Designing a nanobody against a PQQ-like beta-propeller repeat protein

A glutamate sits on one strand of this site, an acidic side chain among valines, leucines and a tryptophan. The target is a PQQ-like beta-propeller repeat protein from the PVC group, possibly just one domain of it, and the binder is a 124-residue nanobody. Every structure and binding outcome here comes from computation, not measurement.

Target sequence: MTAGHGLWRLSKGSNVSSPVYHDGHLYFAHENLGVVNCVEARTGKIVYEERLTPSPGQIYSSPVLADGKLYYVSRRGSVFVLAAKPTFEQLARNDLGDRTTFNASPALADGRLLLRSDQFLYCIGQ

Starting nanobody: QVQLQESGGGLVQAGGSLRLSCTVSGRTFNIKLMGWFRQAAGKGREFVAAMSRYGIIEYHTDSVKGRFTISKDSAKNTMYLQMNSLKPEDTAVYYCAHADDYSVEDDPKKYDNWGQGTQVTVSS

The two are predicted to dock like this:
Amino acid sequence: MTAGHGLWRLSKGSNVSSPVYHDGHLYFAHENLGVVNCVEARTGKIVYEERLTPSPGQIYSSPVLADGKLYYVSRRGSVFVLAAKPTFEQLARNDLGDRTTFNASPALADGRLLLRSDQFLYCIGQ
Amino acid sequence: QVQLQESGGGLVQAGGSLRLSCTVSGRTFNIKLMGWFRQAAGKGREFVAAMSRYGIIEYHTDSVKGRFTISKDSAKNTMYLQMNSLKPEDTAVYYCAHADDYSVEDDPKKYDNWGQGTQVTVSS
Repeated sequence: MTAGHGLWRLSKGSNVSSPVYHDGHLYFAHENLGVVNCVEARTGKIVYEERLTPSPGQIYSSPVLADGKLYYVSRRGSVFVLAAKPTFEQLARNDLGDRTTFNASPALADGRLLLRSDQFLYCIGQ
Repeated sequence: QVQLQESGGGLVQAGGSLRLSCTVSGRTFNIKLMGWFRQAAGKGREFVAAMSRYGIIEYHTDSVKGRFTISKDSAKNTMYLQMNSLKPEDTAVYYCAHADDYSVEDDPKKYDNWGQGTQVTVSS
């Protein structure tokens, strides 16, 4: 039984990354709007829908959850770090300076973030 | 202050379609949800559909599932309700409204301002 809410869905034509589940919540990013969402997994109730600052451009990959943080990687190689909690808190943004494209989802290995551009494989530590 | 104006209502035969518009003006920066409600004669306002500020998430009541689509055109500050496969029980005054938080999308008491409404009449 829905928890007092009607049916919910992503709007037609809205392209979002595959969500990541953490502690009763789903986290995802819109491909083109520079907006990240947190929703309650059971009900679909929006907890936040907020812009990343500055605008990331396109984000095709799913976020990575690690050590209480969410990592969103834009196609331009900006890494946006958010707290993995149901309050919007952008902790950091790091630019890799690569002029090529980051299309693949990040990987996590041994506390390090692995990112692939068209030219390089980057390994980014804590 | 936010101002809302509905349009597009009218008389239509069962099985027909209408598109309602809600034009939004004024101080819109705090808007988190936009919603459509309807009120049949002698009844309270019933939730129909709602859309988040950036248009990413939408909600709708079960009775309109698959028949009504909410959308928006941000360049025109207009939200739409496309109503297909209309039934006589869809007859009502349709209102658009906005809310400045996400707390409850289907509770009319949580919406901050309302349009004046547009009549939709579906004949059998």

Numbering is sequential along each chain, with no antibody scheme. Residues mentioned below belong to the binder from 52 upward and to the target otherwise. At the start, CDR2 runs alongside the target, pairing backbones with Arg9 and Ser11, while binder Ser52 hydrogen bonds to that glutamate, Glu49. Each step mutates the best design so far, which I call the reference.

As a result of Gly55→His + Ile56→Met, predicted affinity increases. In CDR2, His55 keeps glycine's backbone hydrogen bonds to target Ser11 and Ser14 and adds a side-chain bond to Ser11. Met56 gives up Leu33 but reaches Val16, Phe28, Ala29 and Asn37, plausibly because its longer, flexible chain fits further into this largely hydrophobic patch. The credit can't be divided, and both mutations enter the reference.

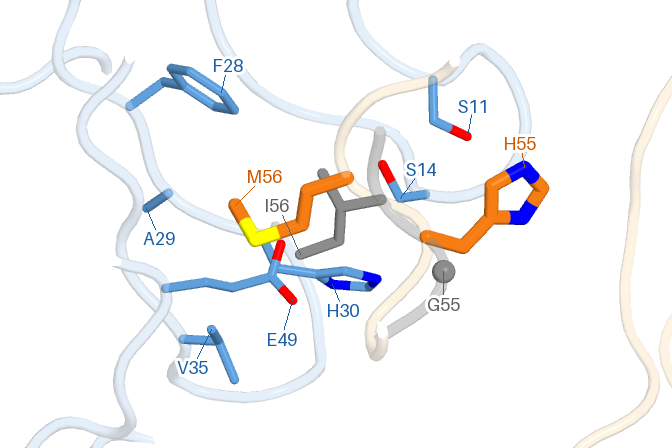
Gly55→His + Ile56→Met near target Ser11, Phe28 and His30, with old side chains gray, new ones orange and target residues blue. These views use one predicted model apiece and draw its polar contacts as dashes; the text goes by what most predictions agree on, which may be fewer bonds.

With Ser52→Tyr + Tyr102→Leu in place, the binder is predicted to underperform the reference badly. Ser52 bonds to target Glu49 and CDR3's Tyr102 rests on Ile46, but the variant has no reliable docked position. A ring may be too bulky at 52, though either mutation could be responsible.

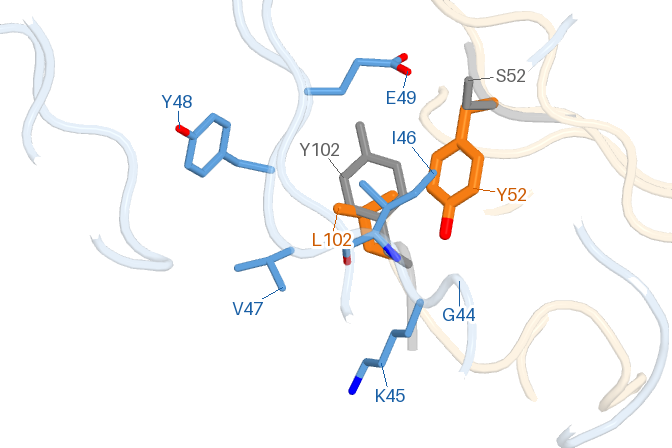
Ser52→Tyr + Tyr102→Leu laid onto the earlier pose, near target Ile46 and Glu49.

With Ser52→Asp + Arg53→Asn, modelled binding comes out far weaker than for the reference. Both original CDR2 residues hydrogen bond to target Glu49, Arg53 through its backbone. The variant can't be placed with confidence, but putting an acid beside Glu49 while removing a nearby positive charge would be expected to cause repulsion.

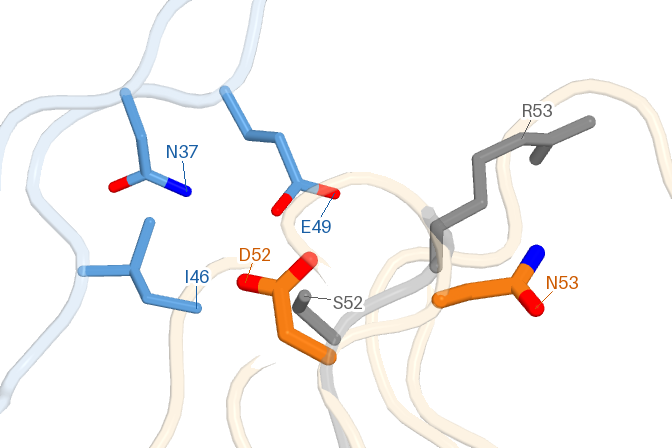
Ser52→Asp + Arg53→Asn laid onto the earlier pose, near target Asn37, Ile46 and Glu49.

The Glu105→His variant is predicted to bind about as well as the reference, which stays unchanged. This CDR3 position loses its hydrogen bond to target His5, and the side chains of His55 and Glu58 lose theirs to Ser11. Apparently these bonds contribute little.

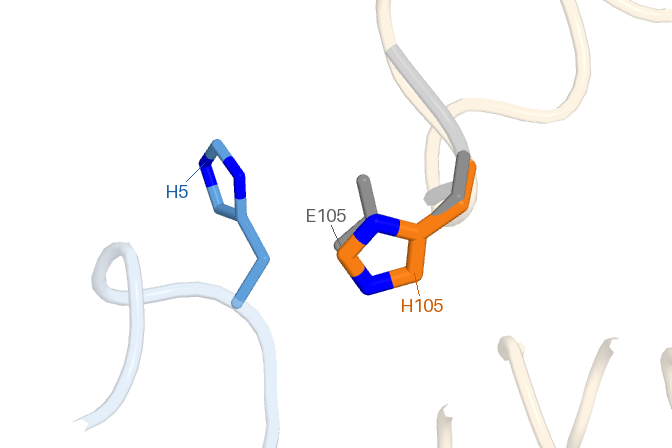
Glu105→His near target His5.

Here's the takeaway for Tyr54→Met + Ile57→Phe: predicted binding deteriorates sharply. Met54 still touches target Val35, Glu49 and Arg51, but loses Leu33 and tyrosine's hydrogen bond to Arg51. Phe57 gains Leu10 and loses Gly44, while neighboring Tyr59 loses its bond to the Gly44 backbone. The larger ring may be nudging CDR2 out of place.

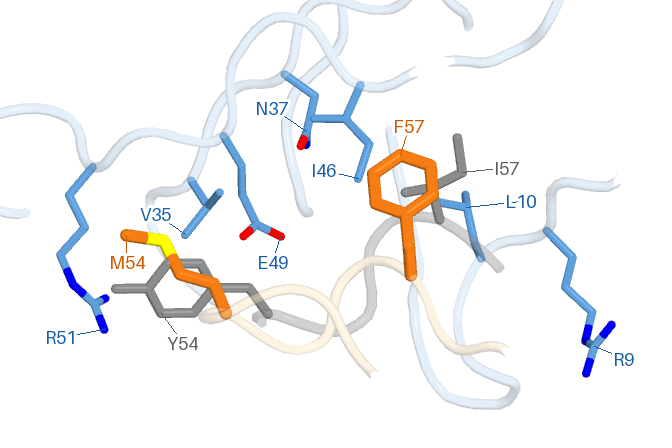
Tyr54→Met + Ile57→Phe among target Leu10, Val35, Ile46 and Arg51.

As a result of Ser52→Lys + Glu58→Lys, expected affinity drops steeply, and no dependable complex emerges. In the reference, Glu58 of CDR2 forms a salt bridge with target Arg9, so lysine would put like charges together. Lys52 could in principle pair with Glu49, but may be too long for serine's spot.

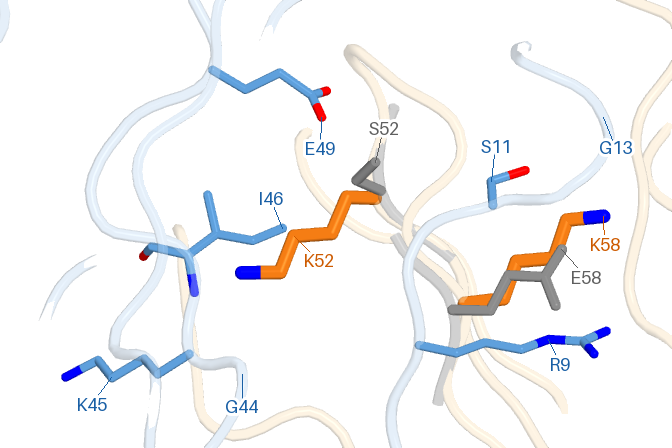
Ser52→Lys + Glu58→Lys laid onto the earlier pose, near target Arg9, Ser11 and Glu49.

With His55→Ser + Glu58→Ile in place, the modelled binder falls far short of the reference. Ser55 retains only the backbone bond to target Ser11. Ile58 still lies against Arg9 and Ser11, but the salt bridge and backbone pairing with Arg9 are gone. Hydrophobic contact seems a poor substitute here, although position 55 may share the blame.

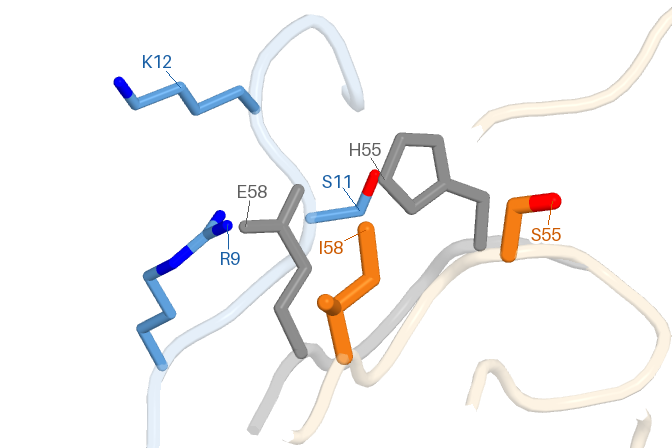
His55→Ser + Glu58→Ile beside target Arg9 and Ser11.

With Ser52→Arg + Tyr54→Phe, predicted binding is much weaker than for the reference, and the docking is uncertain. Phenylalanine lacks the hydroxyl that Tyr54 offers target Arg51. Arginine's charge should suit Glu49, so I suspect its size is a problem at 52.

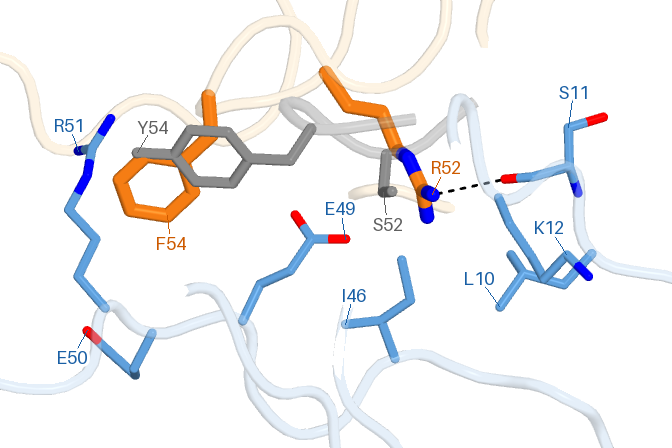
Ser52→Arg + Tyr54→Phe near target Glu49 and Arg51.

The Glu58→Met + Tyr102→Leu variant is computed to be a far worse binder than the reference, with no trustworthy pose. Methionine can't form Glu58's salt bridge to target Arg9, and leucine removes the ring that lies on Ile46. Either loss could matter.

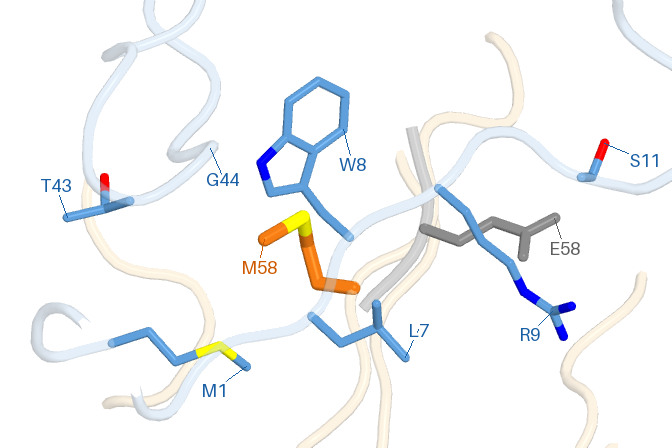
Glu58→Met near target Trp8, Arg9 and Ser11.

For Ile57→Asp + Asp106→Ala, the takeaway is that predicted binding deteriorates badly. Ile57 nestles among target Trp8, Val39, Gly44 and Ile46, while Asp106 in CDR3 touches His5. The variant finds no convincing position, and the likelier cause is the cost of burying a charge in that greasy patch.

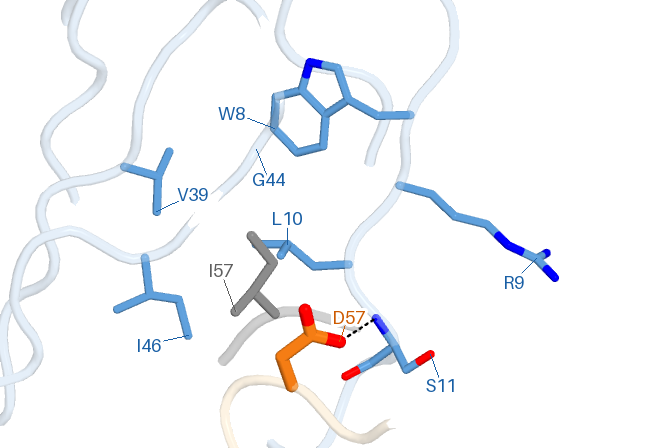
Ile57→Asp among target Trp8, Val39 and Ile46.

As a result of Tyr102→Lys, predicted affinity decreases. Lysine still touches target Ile46, yet Ser52, Arg53 and Tyr54 all lose their hydrogen bonds to Glu49. Since this is a lone mutation, it suggests that the tyrosine helps organize the interface around Glu49.

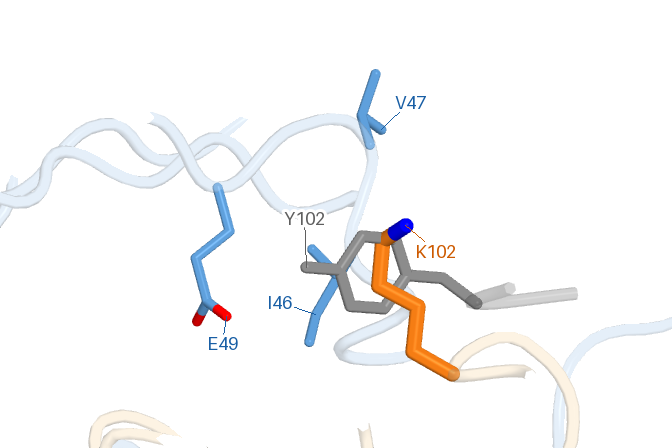
Tyr102→Lys near target Ile46 and Glu49.

With Val104→Gly + Glu105→His in place, the binder is predicted to outbind the reference, and both mutations are kept. Neither valine nor glycine at 104 makes lasting target contact, and His105 only grazes His5, where glutamate made a hydrogen bond. The contacts don't explain the gain. Glu105→His alone was neutral, which points to Gly104 or the combination, perhaps through a more relaxed CDR3.

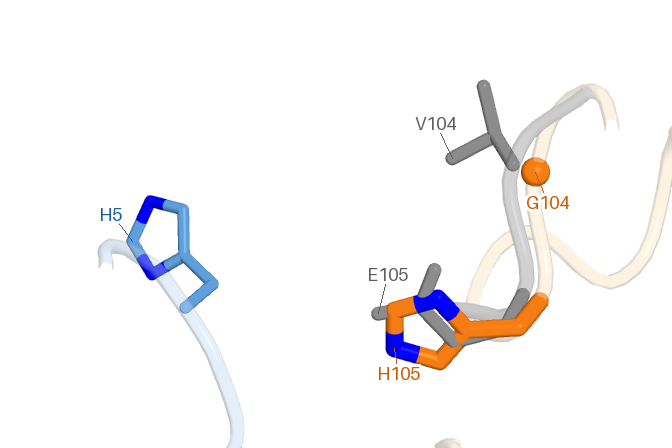
Val104→Gly + Glu105→His near target His5.

With His55→Gly + His105→Tyr, modelled binding comes out weaker than for the reference. Gly55 loses the backbone bond to target Ser11, and Tyr105 has no stable partner. Tyr102 picks up a hydrogen bond to Glu49, but residues 52 to 54 lose theirs, so CDR2 may be sitting more loosely.

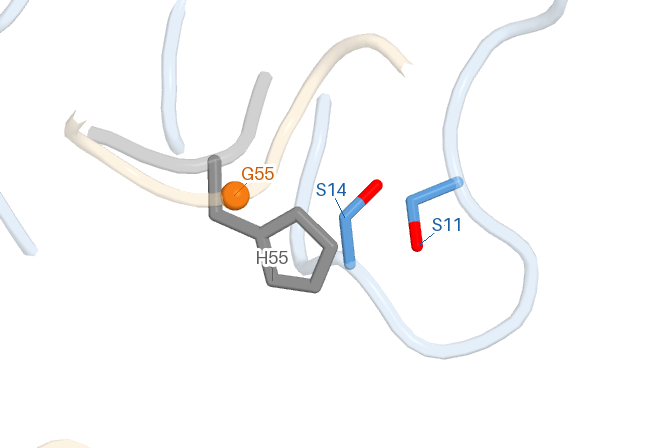
His55→Gly near target Ser11 and Ser14.

The Ser52→Asn variant is predicted to be a better binder than the reference, and replaces it. Asparagine keeps the hydrogen bond to target Glu49 and adds contact with Ile46. Tyr102 now also bonds to and leans on Glu49, while Arg53 and Tyr54 give up their backbone bonds to it and Tyr54 stops packing against Arg51. A neutral amide seems to offer extra reach without much bulk.

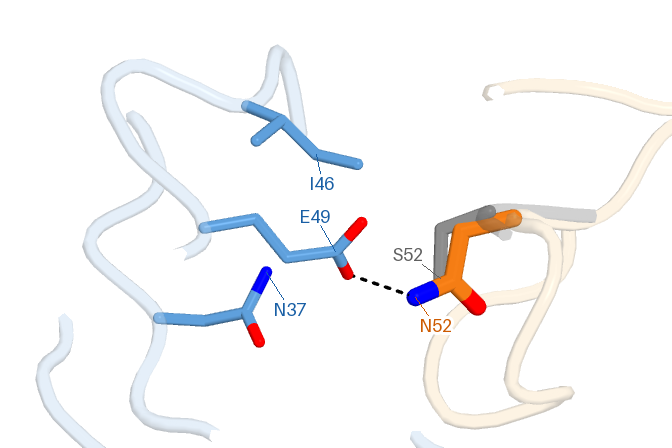
Ser52→Asn beside target Asn37, Ile46 and Glu49.

The takeaway for His55→Arg + Tyr102→Trp is that computed binding deteriorates. Arg55 keeps the backbone bond to target Ser11 and adds one to Asn15. Trp102 still covers Ile46 and Glu49 but loses tyrosine's hydrogen bond to Glu49, a plausible cause that this pair can't isolate.

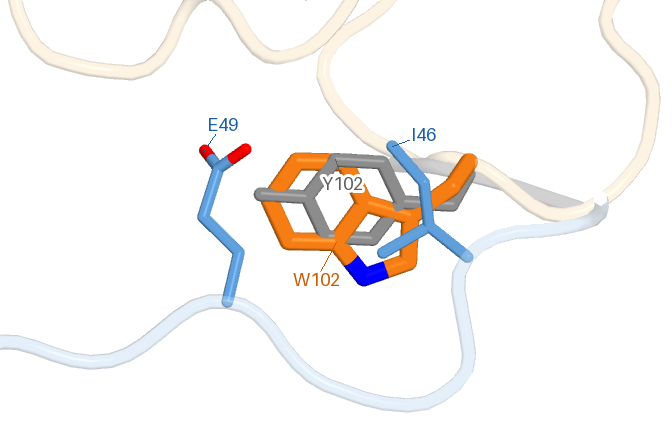
Tyr102→Trp against target Ile46 and Glu49.

As a result of Asp100→Asn + Lys110→Glu, predicted affinity holds. Neither CDR3 position engages the target consistently before or after, which fits the lack of effect. The reference stays as it is.

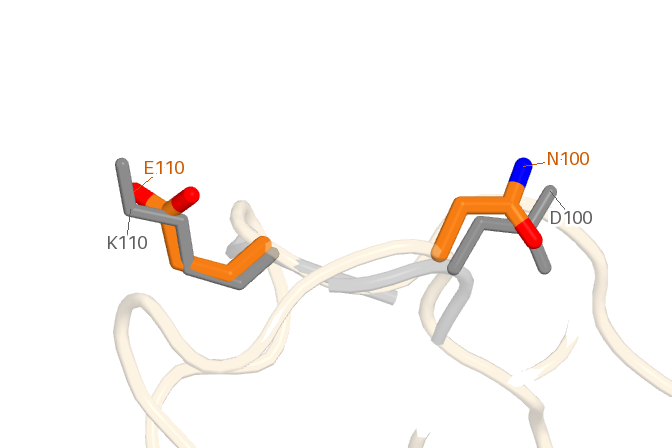
Asp100→Asn + Lys110→Glu, with no target residue close enough to draw.

With His55→Gly + Met56→Ile in place, the binder is expected to underperform the reference. This restores the starting residues at both positions. Gly55 only brushes target Ser11 and Ser14, while Ile56 keeps its backbone pairing with Ser11 and touches Ser14 but loses Phe28, Ala29 and Asn37. So the His55 and Met56 pair still appears useful in this background.

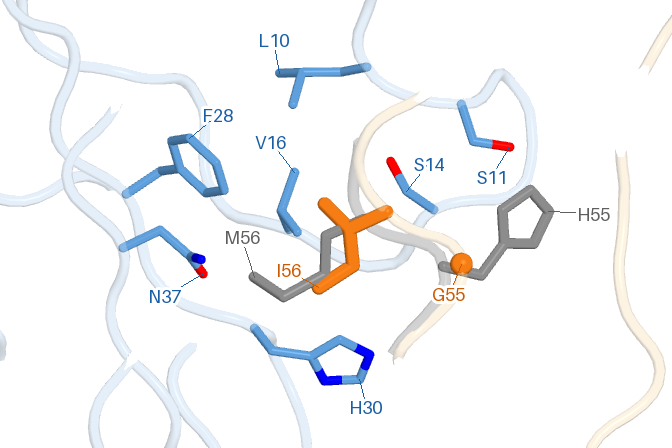
His55→Gly + Met56→Ile near target Ser11, Val16, Phe28 and His30.

The best design overall carries Ser52→Asn + Gly55→His + Ile56→Met + Val104→Gly + Glu105→His. It is predicted to bind far better than the start, though its modelled interface is only moderately confident.

Final nanobody: QVQLQESGGGLVQAGGSLRLSCTVSGRTFNIKLMGWFRQAAGKGREFVAAMNRYHMIEYHTDSVKGRFTISKDSAKNTMYLQMNSLKPEDTAVYYCAHADDYSGHDDPKKYDNWGQGTQVTVSS

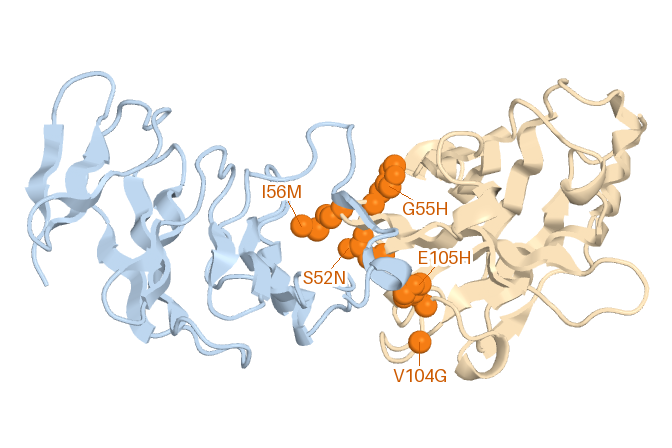
The final complex, with the target pale blue, the binder pale orange and side chains that differ from the start as orange spheres.

So what does this target want? The predictions favor a binder whose backbone pairs with target Leu7, Arg9 and Ser11, through positions 60, 58 and 56. Along that stretch they favor histidine at 55, a flexible methionine at 56 reaching toward Phe28, a compact hydrophobe at 57 on Ile46, glutamate at 58 facing Arg9, and tyrosine at 59 on Trp8. Around target Glu49, they favor a small, neutral hydrogen bond donor at 52, preferably asparagine, with tyrosines at 54 and 102 supplying both rings and hydroxyls. Glycine at 104 with histidine at 105 is also favored, for unclear reasons.

The predictions argue against bulk or charge at 52, an acid or large ring at 57, giving up the acid at 58, and replacing the tyrosine at 54 or 102. Most of those warnings come from paired mutations, so they are less certain than the lone results favoring Asn52 over serine and Tyr102 over lysine.